Mutating a nanobody against the bacterial transglycosylase RlpA

The surface this nanobody covers on RlpA, a bacterial endolytic peptidoglycan transglycosylase, is built mostly from loops, with some strand and a little helix. It mixes charged side chains with aromatic rings and exposed backbone.

Target sequence: MQHIQKGLLLSLCLLLAACSSRYDESHGGSWRGYSETGYASYYADRYHGKKTASGERYRNNLNSAAHMELPFGSMVRVTNLANGKSVVVKVNDRGAFKNGRIIDLSKSAFSTIGNIREGIIKVKIEVL

Starting nanobody: QVQLQESGGGLVQAGGSLRLSCAASGTISSIYMTGWYRQAPGKERELVASITSSGTIDYADSVKGRFTISRDNAKNTVYLQMNSLKPEDTAVYYCAVALWGSDRPLSEFLYWGQGTQVTVSS

Predicted starting complex, target first:
Amino acid sequence: MQHIQKGLLLSLCLLLAACSSRYDESHGGSWRGYSETGYASYYADRYHGKKTASGERYRNNLNSAAHMELPFGSMVRVTNLANGKSVVVKVNDRGAFKNGRIIDLSKSAFSTIGNIREGIIKVKIEVL
Amino acid sequence: QVQLQESGGGLVQAGGSLRLSCAASGTISSIYMTGWYRQAPGKERELVASITSSGTIDYADSVKGRFTISRDNAKNTVYLQMNSLKPEDTAVYYCAVALWGSDRPLSEFLYWGQGTQVTVSS
């Protein structure tokens, strides 16, 4: 328990030390300029029309995303690190991702920067 | 296994205040996000406010500036302070949680409380 809490607190403090001089103040004001590298996947077709955590409905053809922490409504540039292609998405959902995944993209957004058959791509995200 | 107990609903006149509570028990370390949702008769359920385990807060536009979500970690309780209440805030209010470990969008995997009625009379 203490190791998990210390590990979580240290991870939070290290991320929040990078983001905490900005995170504590920026969460009150802005996430602008926040960036993160990790993996992206996309929504399965069965989610089309279903409500997201924000209450908006997910649409395959709109450029939206799920993120663990970014406020709903955040505009995020997502860049595929393998090919340099990018797309801008609106965060309207939540996901408690693991294994280095940081974002799930709408099908249209993923297709803009990668091939659906890849399933997972390495990305950099930047809050606008 | 997370269990949620909501309280604090009731009847209040327009302009009044209520504070809703959502007490969590069980495997509470697994909670990633707690949200308050509401459903008025004949309408779809909508997000009112949410807070993540790291403290990120979101509000529906219709309640910004009037409602405040907060968390008391010592009591494992999330509160919704509702000020300047309006008749259109009348609804059943639900507490819901999402747990760590999901690989997909969480809209289908919320665990819901039983709901508490809020009625705002004019």

All structures and binding outcomes here are computed, not measured, and may be mistaken. Residues are numbered sequentially along each chain, with no antibody numbering scheme.

At the start, the nanobody's CDR1 lies against target Met68 and the loop from Arg94 to Ala96, while CDR2 meets target Glu69, Pro71 and Phe72. CDR3 reaches target Tyr43, Lys50 and Arg101, and framework Glu44 pairs with target Lys51 and Arg57. Every CDR touches target Arg94. Each step mutates the running best, initially the starting nanobody.

1. Y32L/D58Y/S107P is expected to hurt, and is dropped. In the running best, Tyr32 rests on target Met68 and the Arg94 loop, Asp58 forms a salt bridge with target Arg94, and Ser107 hydrogen-bonds to the backbone of target Lys51. The mutations remove a ring from CDR1, a charge from CDR2 and a hydroxyl from CDR3. The variant cannot be placed reliably on the target, and no single mutation can be blamed.

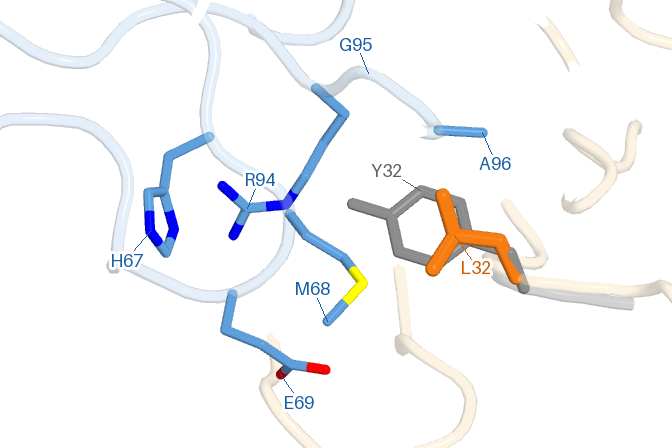
Y32L beside target Met68, Arg94 and Ala96, with the old side chain gray, the new one orange and target residues blue. Throughout, dashed lines are the polar contacts of just the one model drawn; a bond that most other predictions lack is treated as absent in the text.

2. T52S makes the nanobody less likely to bind, by the model. The binder's Thr52, in CDR2, hydrogen-bonds to target Glu69. Serine keeps the hydroxyl, so threonine's methyl group may help to orient it or to fill space, though there is no dependable structure of the variant to confirm this. Threonine stays.

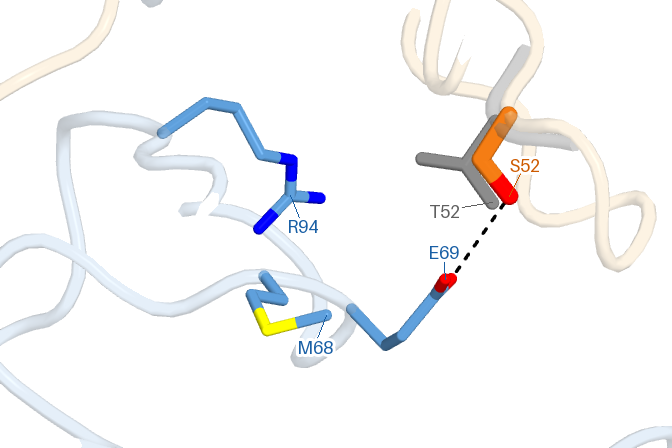
T52S near target Met68, Glu69 and Arg94.

3. With L106I, expected binding is about the same. In CDR3, isoleucine keeps leucine's packing and backbone-to-backbone hydrogen bond with target Arg94, and also touches target Ala53 and Gly95. Binder Asp103 gains a salt bridge to target Arg101. The added contacts bring no clear predicted benefit, and the running best keeps leucine.

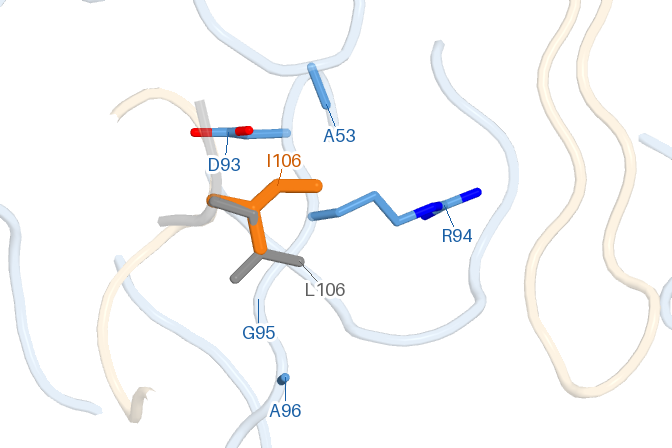
L106I among target Ala53, Arg94 and Gly95.

4. D103I is expected to give a weaker binder and is set aside. Asp103 of CDR3 hydrogen-bonds to target Arg101 through its backbone, which isoleucine could in principle also do. The variant's position is uncertain, but a branched hydrocarbon plausibly suits this basic neighborhood less well than a carboxylate.

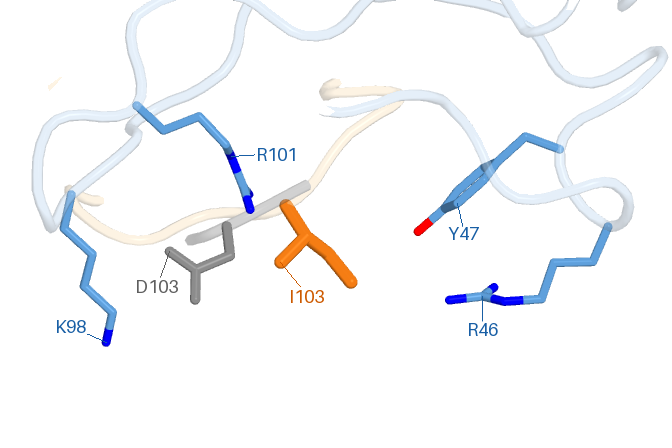
D103I laid onto the earlier design's pose, near target Arg46, Lys98 and Arg101.

5. D103E leaves the nanobody about as likely to bind, by the model. Glutamate loses the backbone bond to target Arg101 and only grazes target Arg46 and Tyr47, while binder Arg104 comes to rest on target Asp104. Taken with step 4, this suggests that charge or polarity matters more here than that particular bond. Aspartate is retained.

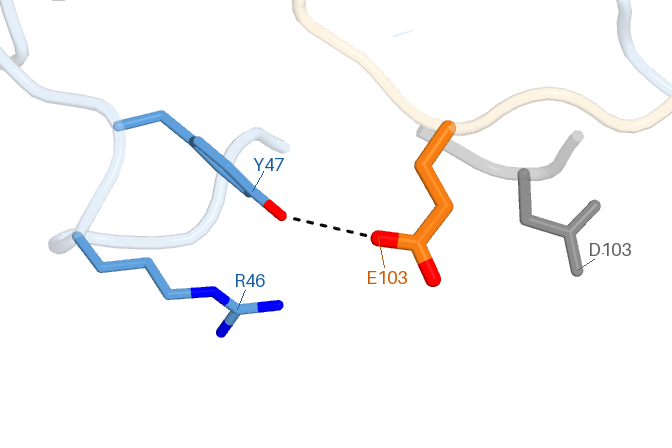
D103E near target Arg46 and Tyr47, with the old binder laid onto the new pose.

6. Together, the CDR3 mutations L99I/D103Y/F109V are expected to hurt. Binder Leu99 and Phe109 only brush target Ala96 and Tyr47, respectively, whereas Asp103 bonds to target Arg101. Losing the acid would fit the previous steps, but the mutations are not separated and no trustworthy complex emerges. None is kept.

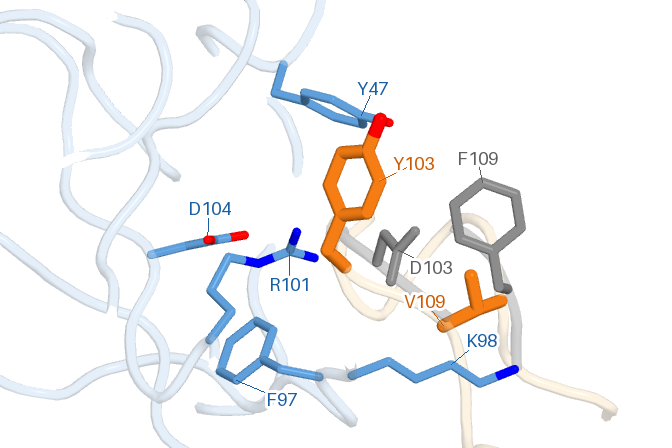
D103Y and F109V with target Tyr47, Lys98 and Arg101.

7. S102T/L106F/S107K, also in CDR3, is less likely to bind, by the model, and is discarded. Beforehand, Ser102 lightly touches target Ala96 and Phe97, Leu106 lies on target Arg94, and Ser107 bonds to the backbone of target Lys51. Lysine would replace that hydroxyl with a positive charge near target lysines. This is only one candidate cause, since all three side chains grow and their new contacts are unresolved.

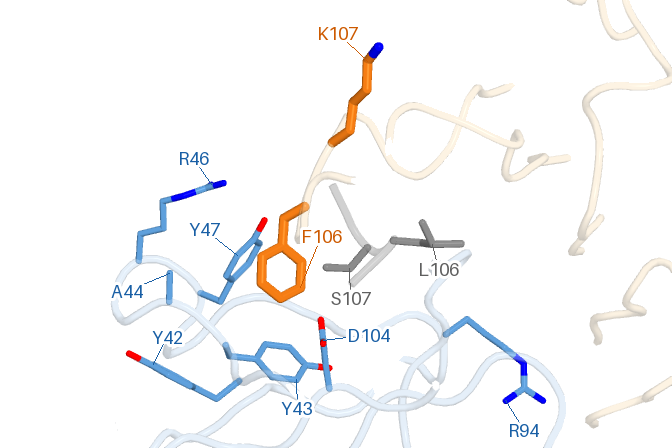
L106F and S107K laid onto the earlier design's pose, near target Tyr43, Arg46, Tyr47 and Arg94.

8. Y32T is expected to be a weaker binder. Tyr32 of CDR1 hydrogen-bonds to the backbone of target Met68 and spreads across that residue, Arg94, Gly95 and Ala96. Threonine also has a hydroxyl but is probably too short to span this patch, although the model cannot settle where the variant sits. Tyrosine stays.

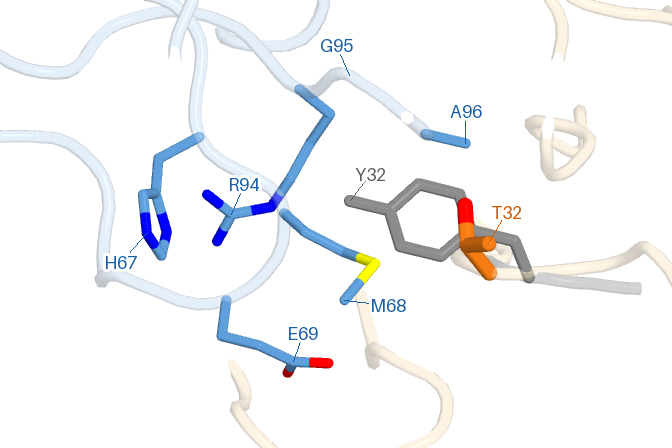
Y32T beside target Met68 and the stretch from Arg94 to Ala96.

9. S54G is expected to help, and it becomes the running best. The binder's Ser54, in CDR2, hydrogen-bonds to target Glu69 through its side chain, while glycine does so through its backbone. Glycine allows backbone angles that other residues find costly, which may let the loop fit around the carboxylate with less strain. Elsewhere, binder Met33 loses its packing against target Arg94.

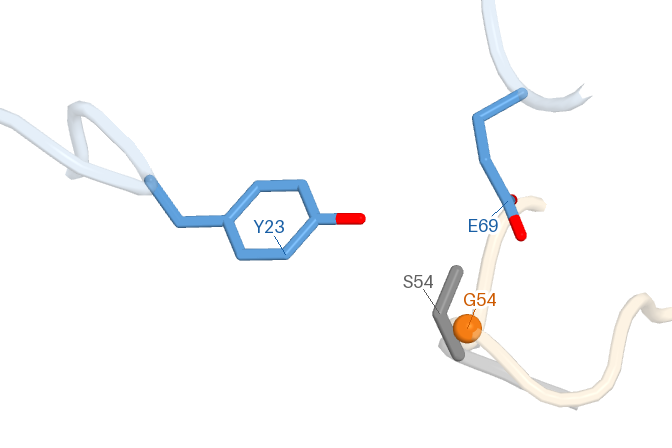
S54G with target Tyr23 and Glu69.

10. Y32A, made on the design that now carries Gly54, is less likely to bind, by the model. A methyl group can neither make tyrosine's hydrogen bond to target Met68 nor cover as much of the target's Arg94 loop. That is the likely cost, though no reliable complex shows it, and the mutation is dropped.

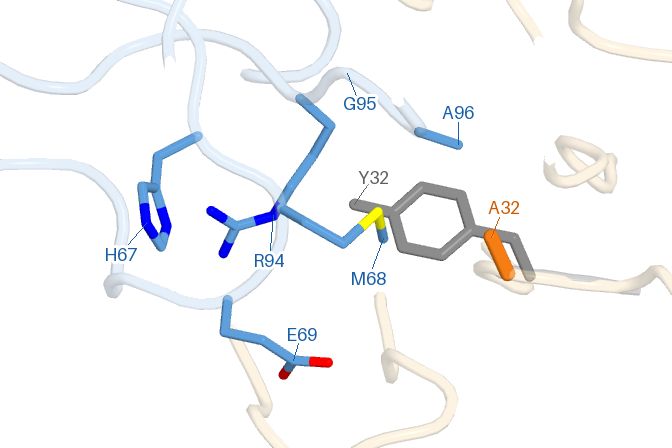
Y32A near target Met68, Arg94, Gly95 and Ala96.

11. Y32S is expected to hurt greatly, so the running best is unchanged. This variant also lacks a dependable placement. Threonine, alanine and serine all fall short of tyrosine, suggesting that target Met68 and the Arg94 loop need the ring's reach and area, which a hydroxyl alone cannot supply. The contacts do not explain why serine's drop is so large.

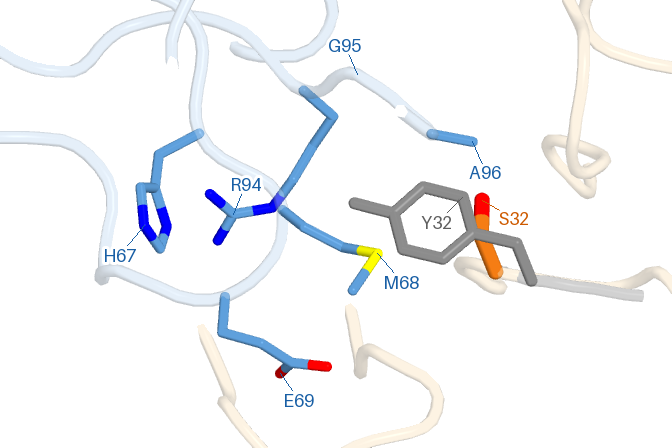
Y32S with target His67 to Glu69 and Arg94 to Ala96.

12. D58F makes little difference to expected binding and is not kept. In CDR2, phenylalanine still lies against target Phe72, but gives up aspartate's hydrogen bond to that residue's backbone and its salt bridge with target Arg94. Gains elsewhere may compensate: binder Glu108 engages target Tyr47, and Leu106 recovers the backbone bond to target Arg94 seen at the start.

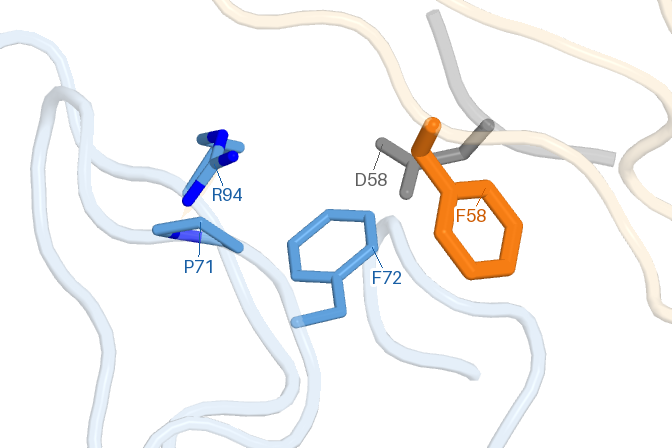
D58F beside target Pro71, Phe72 and Arg94.

13. M33F is expected to be a much stronger binder and takes over as the running best. Met33 of CDR1 now only skims target Arg94, whereas phenylalanine presses against it. A flat, rigid ring suits arginine, offering broad contact and possibly a cation-pi attraction. In CDR3, Leu106 regains its backbone bond to target Arg94, and Glu108 forms a salt bridge with target Arg46 and leans on target Tyr47.

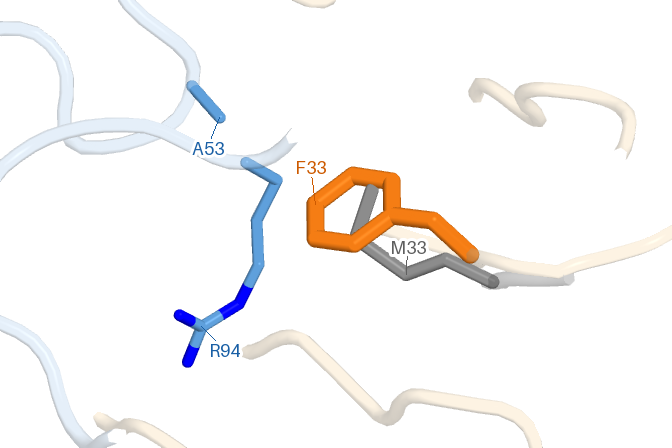
M33F next to target Ala53 and Arg94.

14. S50I/P105L/E108P is far less likely to bind, by the model, and is abandoned. In the running best, Ser50 hardly reaches target Phe72, Pro105 sits on target Tyr43 and Asp104, and Glu108 pairs with target Arg46. Removing one proline and adding another could reshape CDR3 as well as remove that salt bridge, and isoleucine might crowd position 50. With no reliable structure, these causes cannot be told apart.

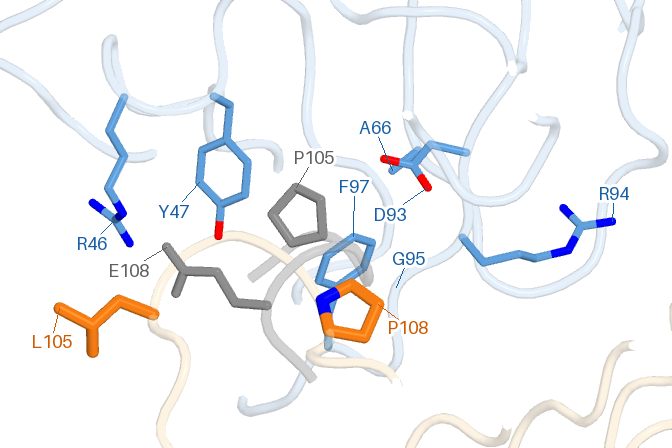
P105L and E108P laid onto the earlier design's pose, near target Arg46, Tyr47, Arg94 and Phe97.

15. F33L is expected to hurt. Leucine still contacts target Arg94, and binder Gly101 and Ser102 gain backbone bonds to target Ala96. However, framework Tyr37 loses its bond to target Ala53, binder Thr56 leaves target Pro71, and binder Asp103 leaves target Lys98 and nears the like charge of target Asp104. Since both methionine and leucine trail phenylalanine, the ring seems to offer more than hydrophobic contact alone. Phe33 stays.

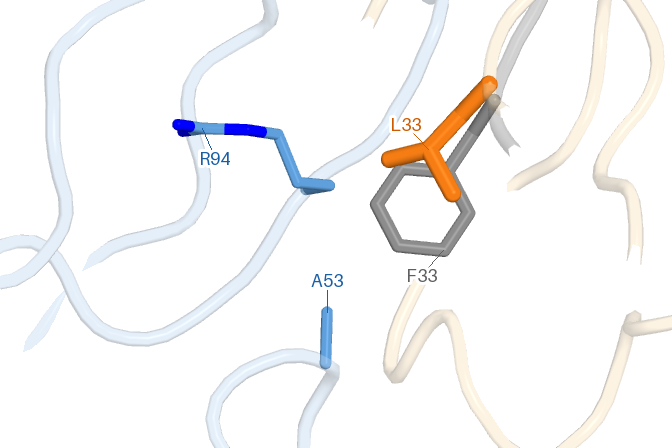
F33L with target Ala53 and Arg94.

16. L106F/F109N/L110G is more likely to bind, by the model, and is carried forward. In CDR3, Phe106 keeps leucine's contacts with target Ala53 and Arg94 and extends to target Thr52. Binder Phe109 only grazes target Tyr47 and Leu110 has no steady contact, nor does either replacement. Binder Tyr32 shifts its hydrogen bond from target Met68 to Gly95, Gly101 gains a backbone bond to target Ala96, and Pro105 leaves target Asp104. Wider packing or a more flexible loop may contribute, but no mutation is isolated, and L106F also appears in the unfavorable combination of step 7.

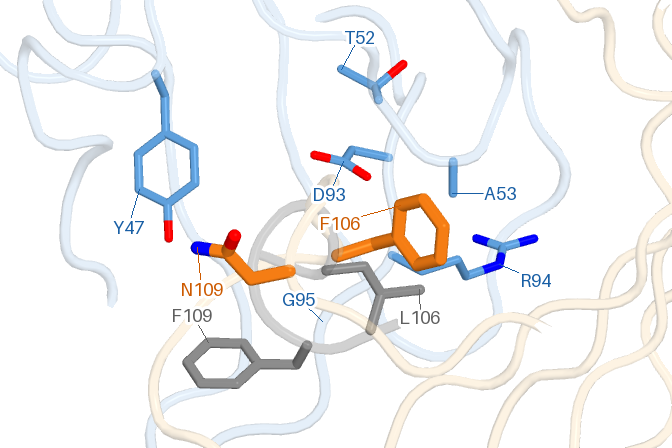
L106F and F109N with target Tyr47, Thr52, Ala53 and Arg94.

The best design overall carries M33F/S54G/L106F/F109N/L110G. It is expected to be a much stronger binder than the starting nanobody, and its interface is modelled with confidence.

Final nanobody: QVQLQESGGGLVQAGGSLRLSCAASGTISSIYFTGWYRQAPGKERELVASITSGGTIDYADSVKGRFTISRDNAKNTVYLQMNSLKPEDTAVYYCAVALWGSDRPFSENGYWGQGTQVTVSS

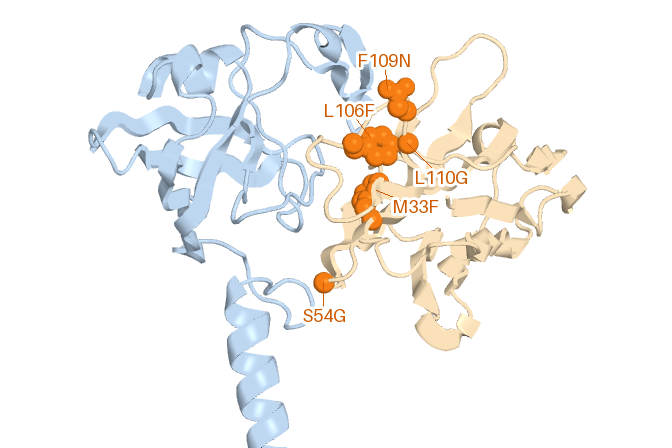
The whole final complex, with the target pale blue, the binder pale orange and the side chains that differ from the start as orange spheres.

The predictions favor a binder that surrounds target Arg94 with aromatic rings. The clearest cases are tyrosine at binder position 32 and phenylalanine at 33. Position 106 accepts leucine or isoleucine, with phenylalanine favored only in combination with Asn109 and Gly110. Around target Glu69, the model prefers threonine at binder position 52 and glycine at 54. Either acidic residue serves at 103, and 58 tolerates aspartate or phenylalanine. The framework contacts of Tyr37, Glu44, Arg45 and Leu47 appear in both the first and final designs, but are never tested by mutation.

The predictions disfavor small residues at 32, methionine or leucine at 33, serine at 52 and isoleucine at 103. Replacing binder Pro105, Ser107 or Glu108 also calls for caution, although the evidence there comes only from combined mutations.